# Reshaping an antibody interface against a Chloroflexota monooxygenase

The starting design was an antibody Fv set against a helical stretch and adjoining loop of an antibiotic biosynthesis monooxygenase from Chloroflexota. All structures and binding changes described here were computed, not measured.

Target sequence: MYIVVVHSHIQPEHVERFREVTVENAEASRREAGCVRFDVIQQADDPTRFTFIEMFKSKEDGARHLETSHFTKWLEEAVPLMTEPRTRVIYQDVSLT

Starting design: VH: EVQLVQSGAEVKKPGSSVKVSCKASGGVPPNLQVSWVRQAPGQGLEWMGVIRFSDGKTNYAQKFQGRVTITADESTSTAYMELSSLRSEDTAVYYCARFILFSYALDSWGQGTLVTVSS VL: NFMLTQPHSVSESPGKTVTISCTRSSGSIKRSWVQWYQQRPGSAPTTVIYENSERPSGVPDRFSGSIDSSSNSASLTISGLKTEDEADYYCQSYIVPKFVNVFGGGTKLTVL

Co-folded model of the target and the binder:
Amino acid sequence: MYIVVVHSHIQPEHVERFREVTVENAEASRREAGCVRFDVIQQADDPTRFTFIEMFKSKEDGARHLETSHFTKWLEEAVPLMTEPRTRVIYQDVSLT
Amino acid sequence: EVQLVQSGAEVKKPGSSVKVSCKASGGVPPNLQVSWVRQAPGQGLEWMGVIRFSDGKTNYAQKFQGRVTITADESTSTAYMELSSLRSEDTAVYYCARFILFSYALDSWGQGTLVTVSS
Amino acid sequence: NFMLTQPHSVSESPGKTVTISCTRSSGSIKRSWVQWYQQRPGSAPTTVIYENSERPSGVPDRFSGSIDSSSNSASLTISGLKTEDEADYYCQSYIVPKFVNVFGGGTKLTVL
Repeated sequence: MYIVVVHSHIQPEHVERFREVTVENAEASRREAGCVRFDVIQQADDPTRFTFIEMFKSKEDGARHLETSHFTKWLEEAVPLMTEPRTRVIYQDVSLT
Repeated sequence: EVQLVQSGAEVKKPGSSVKVSCKASGGVPPNLQVSWVRQAPGQGLEWMGVIRFSDGKTNYAQKFQGRVTITADESTSTAYMELSSLRSEDTAVYYCARFILFSYALDSWGQGTLVTVSS
Repeated sequence: NFMLTQPHSVSESPGKTVTISCTRSSGSIKRSWVQWYQQRPGSAPTTVIYENSERPSGVPDRFSGSIDSSSNSASLTISGLKTEDEADYYCQSYIVPKFVNVFGGGTKLTVL
């Protein structure tokens, strides 16, 4: 299991647009054969902060995700809405549902 | 894993144009983007522009807008950079490099093409 | 729009540590990632650091990158200097939202 946790900080005036483009990417990502989970969550007390929980069957499936048209579109549309570059940290599973 | 190989050195007269090729081989990715960067003798690196192979979309540095044309032929995996109205200060080594949209970094640099502009 | 300023040259002895700075002229260094390239004489550049601090496969861990918001700069640090590290080093970043690339002026590293 290849687990990637992504954190993004969004310019306040762009939060709604970011939600729209990110939901579109998440839905397309879940249709990838190698994608196990692609959750998008927003910080409850700070709506400018988003976390993605991405799980792929393998590191190679994670690499294929980065080459998809829906991810490329997300990079072009979502990254300009951020205050700084997103963070990505690789995790190992300890206990998953 | 993608490898970039450029066309050979050129000698040009002021006022002419040059077209440098950059052929991608090996593990050519489906979302290939290629940037062009030049380096005048004894000087630093200067970004010129980028092309996305899939649809030919380009973005140029303002300094070169109107003089540079970057094209790609997806069927041959080859990018081209054409610089017109050449001047002596355009004498440089011209590099192509893979632009990684994910990181905004350049990797897999070509070997460079020396273009000399002299009368 | 911003410039990246590097020292023109630095030198240090084999086995020692050197740090090459890259100062952003306007806007925060945190706004965009910083990459570092090594260029040996007569050769094309190669990437030694991307995304501020990540190393490509094959780059030794004695190369490291960092950013510092207080000085508004990025740094390339090379520990355990070797004579083969003698090269020109360039930092690079990009302008959001258009992603126009910006290079620093370059730093000549001499290993004495």

Binder residues are marked HC (heavy chain) or LC (light chain), and unmarked residues belong to the target. Numbering runs sequentially along each chain.

Along the target's helices, HC Pro30 rested on Glu67, HC Arg52 formed a salt bridge with Glu76, and HC Leu101 lay against Thr72, Leu75 and Glu76. HC Phe102 touched Leu66, Phe71 and Arg88, while HC Tyr104, LC Pro97 and LC Phe99 together covered Val79 and Pro80. At the loop, LC Arg31 hydrogen-bonded to the backbone of Met82 and Thr83, and LC Trp33 leaned on Pro85.

## Mutant 1

Changing LC arginine 31 to lysine and LC tyrosine 94 to lysine sent predicted binding down. The shorter LC Lys31 lost the backbone hydrogen bonds to Met82 and Thr83, and LC Lys94 gave up a faint contact with Pro85. The missing bonds may have mattered, but the two effects could not be separated.

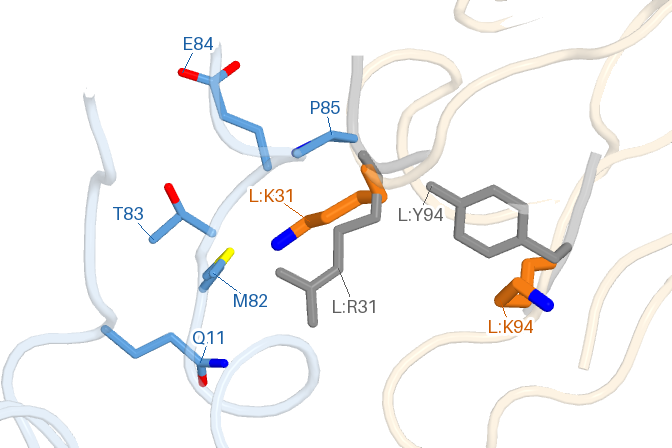
LC arginine 31 and tyrosine 94 (gray), each changed to lysine (orange), with target Met82, Thr83 and Pro85 (blue). Each close-up shows one of several predicted models, with close polar atoms joined by dashes; only those that persist from model to model count as bonds in the text.

## Mutant 2

Modelled affinity after changing LC tryptophan 33 to arginine turned out lower. The arginine hydrogen-bonded to the backbone of Arg86, but brought two positive charges together and removed the ring that had covered Pro85. Those costs probably outweighed the new bond.

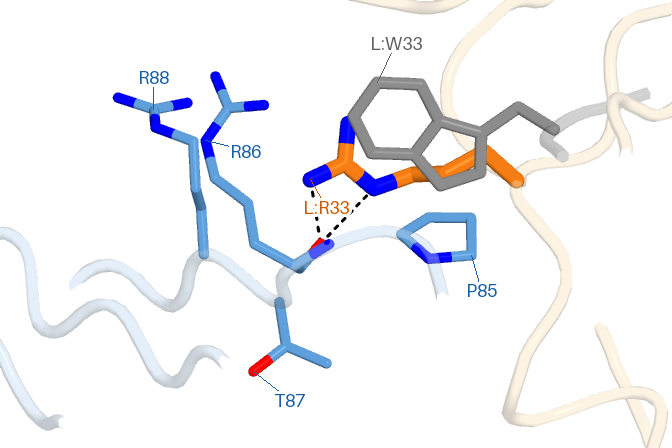
LC tryptophan 33 to arginine, with target Pro85, Arg86 and Arg88.

## Mutant 3

Introducing HC asparagine 31 to histidine and HC phenylalanine 102 to histidine left predicted affinity about the same. HC His31 settled against Ser69 and bonded to its backbone, while HC His102 kept Leu66 and Phe71 but lost Arg88. HC Arg98 also gained a salt bridge with Glu67, yet the new contacts brought no net benefit.

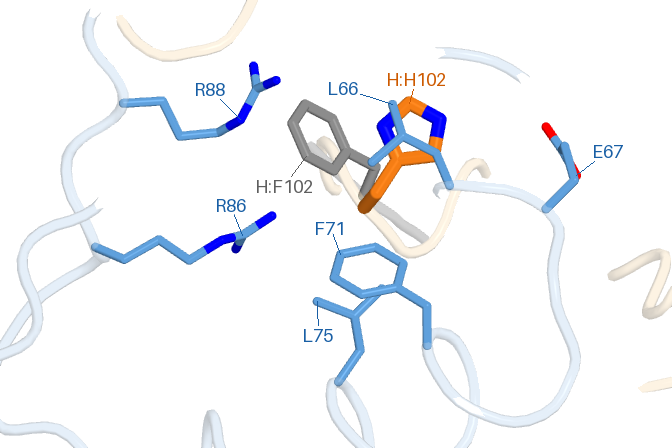
HC phenylalanine 102 to histidine, with target Leu66, Phe71 and Arg88.

## Mutant 4

HC proline 30 to arginine with LC tyrosine 94 to arginine gave a far worse predicted binder. Neither arginine found a steady partner. The proline's contact with Glu67 disappeared, as did that of HC Tyr104 with Val79, and a new contact between HC Asn31 and Glu67 apparently could not compensate.

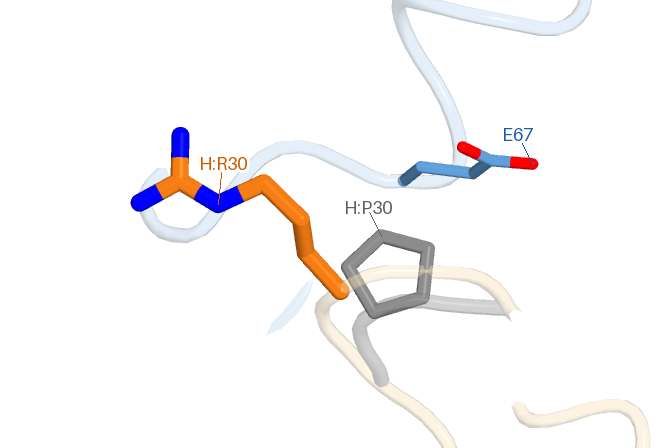
HC proline 30 to arginine, with target Glu67.

## Mutant 5

For HC proline 30 to asparagine, the computed verdict was neutral. Asparagine only grazed Glu67, suggesting that the proline's closer fit was dispensable. The starting design remained the best design so far.

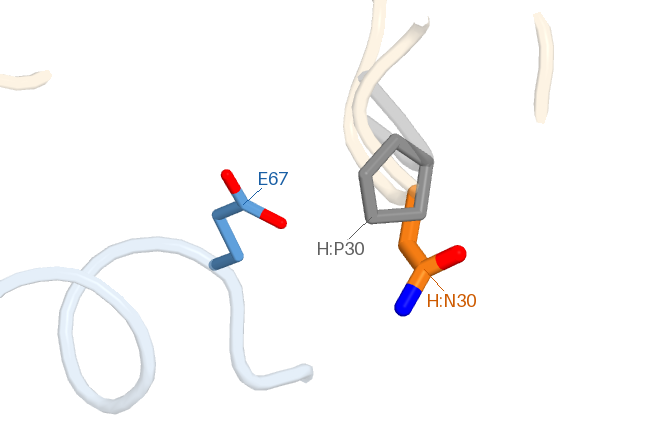
HC proline 30 to asparagine, with target Glu67.

## Mutant 6

With HC phenylalanine 102 to histidine alone, predicted binding went up. The smaller ring stayed against Leu66 and Phe71 and let go of Arg88. A compact, polar ring may better suit a hydrophobic patch bordered by charge. The result also implied that HC His31 had offset this benefit in mutant 3. HC His102 was carried forward.

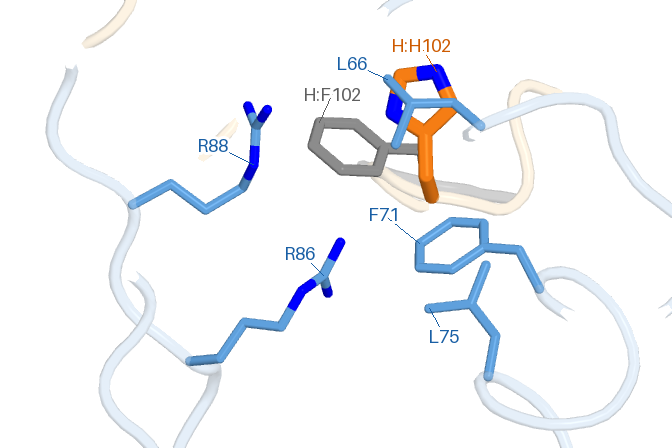
HC phenylalanine 102 to histidine, with target Leu66, Phe71, Leu75 and Arg88.

## Mutant 7

Expected affinity following HC proline 30 to asparagine and HC arginine 52 to histidine was essentially unchanged. HC Asn30 only brushed Glu67, and HC His52 lost the salt bridge with Glu76. New contacts may have compensated: HC Pro29 met Glu67, and HC Asn31 bonded to the Leu66 backbone. Neither replacement was kept.

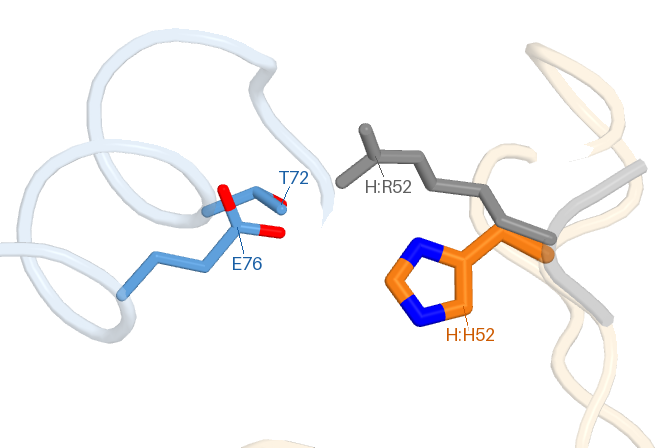
HC arginine 52 to histidine, with target Thr72 and Glu76.

## Mutant 8

Introducing HC tyrosine 104 to glutamate and LC proline 97 to asparagine increased predicted affinity. Their respective contacts with Val79 and Pro80 faded, and LC Phe99 left Val79. Elsewhere, HC Lys57 formed a salt bridge with Glu76, HC Asn31 bonded to the Leu66 backbone, and HC His102 reached Leu75. The benefit may therefore have come from the interface resettling. Both replacements entered the best design so far.

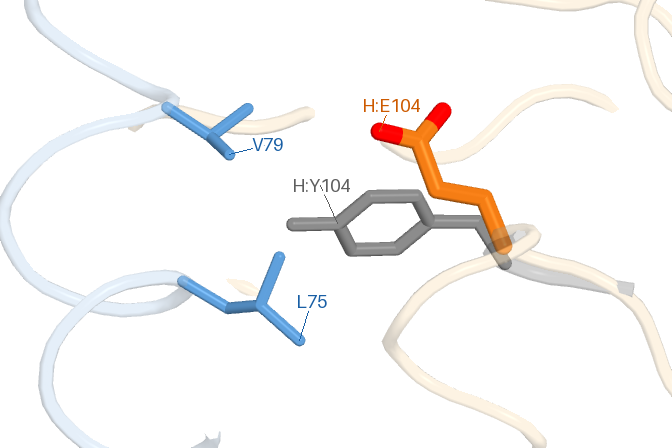
HC tyrosine 104 to glutamate, with target Leu75 and Val79.

## Mutant 9

HC histidine 102 to phenylalanine with LC serine 32 to threonine made a worse binder in the model. Phenylalanine traded Leu75 for Arg88, while threonine, like serine, hardly met Pro85. Salt bridges from HC Lys57 to Glu76 and LC Glu51 to Arg88 vanished. This fitted the earlier preference for histidine, though threonine could have contributed.

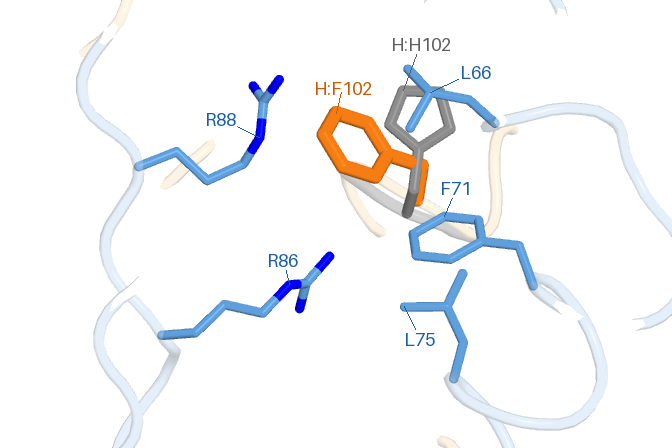
HC histidine 102 to phenylalanine, with target Leu66, Phe71, Leu75 and Arg88.

## Mutant 10

For LC arginine 31 to tyrosine, the predicted verdict was a loss. In the best design so far, this arginine bonded to the backbone of Pro80 and Met82, whereas tyrosine merely skimmed Thr83 and Pro85. The salt bridges from HC Lys57 and LC Glu51 disappeared again, so the cost may have extended beyond the loop.

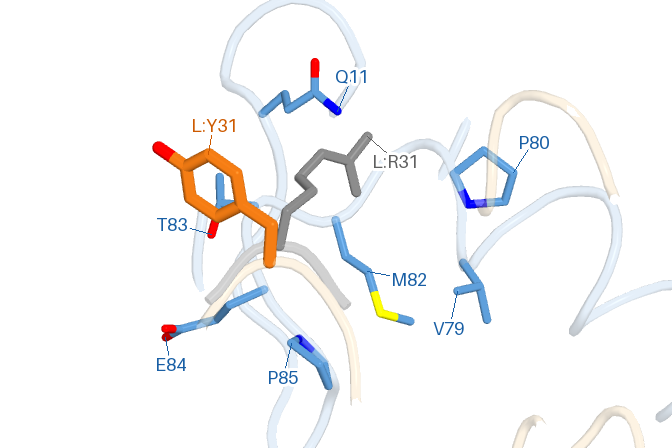
LC arginine 31 to tyrosine, with target Pro80, Met82, Thr83 and Pro85.

## Mutant 11

With HC arginine 52 to glutamate and LC arginine 31 to threonine, computed binding stayed roughly level. The heavy-chain replacement turned a salt bridge with Glu76 into a meeting of like charges, and threonine lost the bonds to the loop backbone. HC Asn31 gained a hydrogen bond to Thr72, but the contacts did not readily explain such tolerance. The pair was not kept.

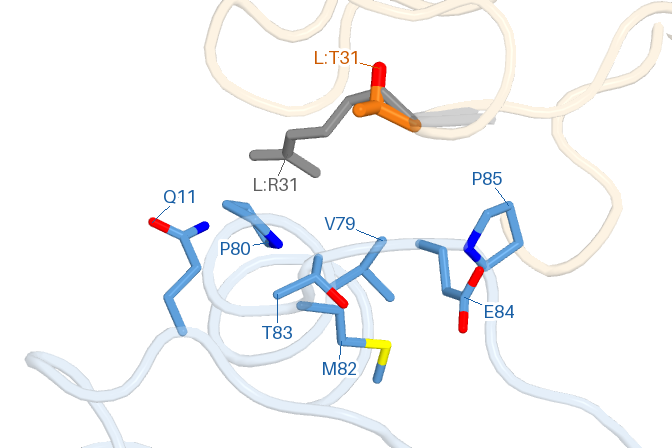
LC arginine 31 to threonine, with target Pro80, Met82, Thr83 and Glu84.

## Mutant 12

Predicted affinity after HC asparagine 31 to proline came out lower. Asparagine had bonded to the Leu66 backbone and rested on Glu67. Proline, which cannot donate a hydrogen bond, made only glancing contact with Glu67 and Thr72. HC Lys57 and LC Phe99 also lost hold of Glu76.

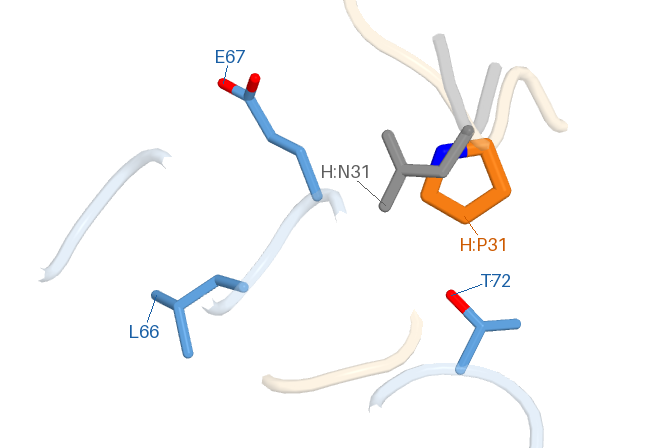
HC asparagine 31 to proline, with target Leu66, Glu67 and Thr72.

## Mutant 13

Introducing HC asparagine 31 to histidine and HC glutamate 104 to glutamine sharply decreased modelled affinity. HC His31 bonded to the backbone of Ser69 instead of Leu66, while HC Gln104 remained marginal at Val79. HC His102 lost Leu75 and its backbone hydrogen bond to Arg86, and HC Lys57 lost Glu76. The histidine at HC position 31 was again a suspect, but was not tested alone.

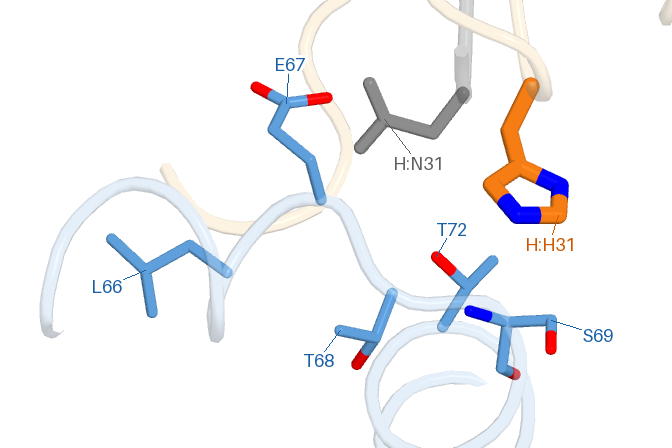
HC asparagine 31 to histidine, with target Leu66, Glu67 and Ser69.

## Mutant 14

HC glutamine 33 to glutamate with HC phenylalanine 53 to leucine gave a better predicted binder. The glutamine had grazed Thr72, whereas glutamate sat near the like-charged Glu76. Neither residue at HC position 53 steadily touched the target. HC Asn31 gained a hydrogen bond to Thr72, but LC Glu51 lost Arg88 and LC Val96 lost Pro80, leaving the improvement largely unexplained. Both replacements were carried forward.

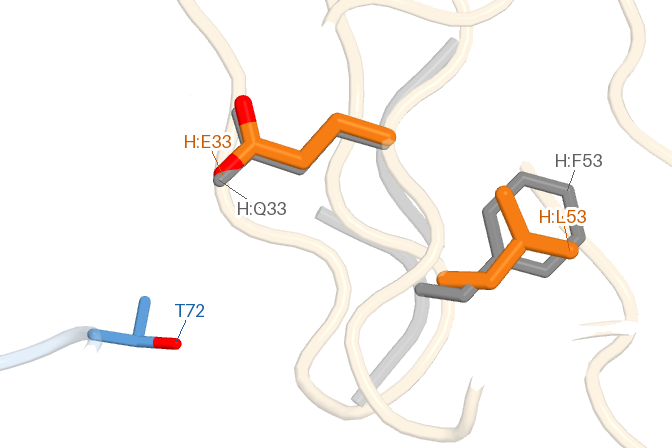
HC glutamine 33 to glutamate and HC phenylalanine 53 to leucine, with target Thr72.

## Mutant 15

For LC asparagine 101 to threonine, the modelled verdict was neutral. Neither side chain made lasting contact with the target, and a new salt bridge between LC Lys30 and Glu84 brought no evident advantage. The replacement was not kept.

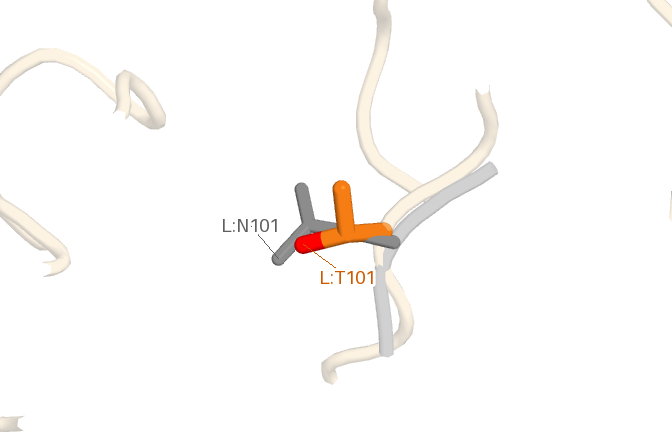
LC asparagine 101 to threonine, with no target residue near enough to show.

## Mutant 16

With HC proline 29 to histidine and HC histidine 102 to tyrosine, predicted binding fell steeply. HC His29 still touched Glu67, but HC Pro30 and HC Asn31 no longer did, and the bond to the Leu66 backbone broke. HC Tyr102 kept its backbone bond to Arg86 while losing Leu66, Phe71 and Leu75. Its larger ring may have fitted poorly, although either replacement could have been responsible.

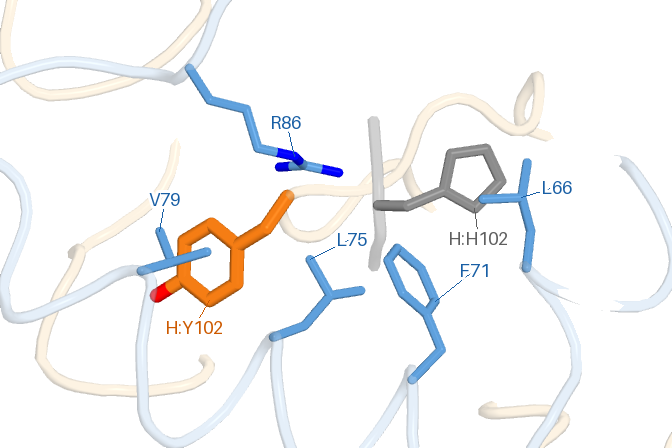
HC histidine 102 to tyrosine, with target Leu66, Phe71, Leu75 and Arg86.

## The resulting design and the target's preferences

Mutant 14 was the best overall, with a confidently modelled interface and far better predicted binding than the start. It combined HC glutamine 33 to glutamate, HC phenylalanine 53 to leucine, HC phenylalanine 102 to histidine, HC tyrosine 104 to glutamate and LC proline 97 to asparagine.

Final design: VH: EVQLVQSGAEVKKPGSSVKVSCKASGGVPPNLEVSWVRQAPGQGLEWMGVIRLSDGKTNYAQKFQGRVTITADESTSTAYMELSSLRSEDTAVYYCARFILHSEALDSWGQGTLVTVSS VL: NFMLTQPHSVSESPGKTVTISCTRSSGSIKRSWVQWYQQRPGSAPTTVIYENSERPSGVPDRFSGSIDSSSNSASLTISGLKTEDEADYYCQSYIVNKFVNVFGGGTKLTVL

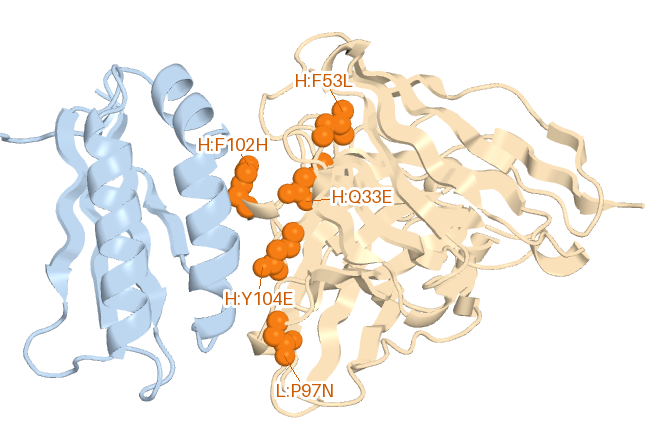
The final complex, with the target pale blue, the binder pale orange and side chains that differ from the start as orange spheres.

On the helices, the predictions favored a compact, polar ring at HC position 102 against Leu66, Phe71 and Leu75; histidine there was the only improvement isolated in a single replacement. They also favored a small hydrogen-bonding amide, HC Asn31, beside the Leu66 backbone and Thr72. HC Leu101 covered Leu75, and HC Arg52 and HC Lys57 paired with Glu76, although the arginine proved replaceable in paired changes.

At the loop, the predictions favored aromatic LC Trp33 over Pro85 and preferred LC Arg31 to tyrosine, though threonine was tolerated in one pair. HC Glu104 with LC Asn97, and HC Glu33 with HC Leu53, were supported only as pairs. The predictions argued against arginine at LC position 33 beside Arg86 and proline at HC position 31. Less certainly, they discouraged histidine at HC position 31, tyrosine at HC position 102 and positive charge at LC position 94.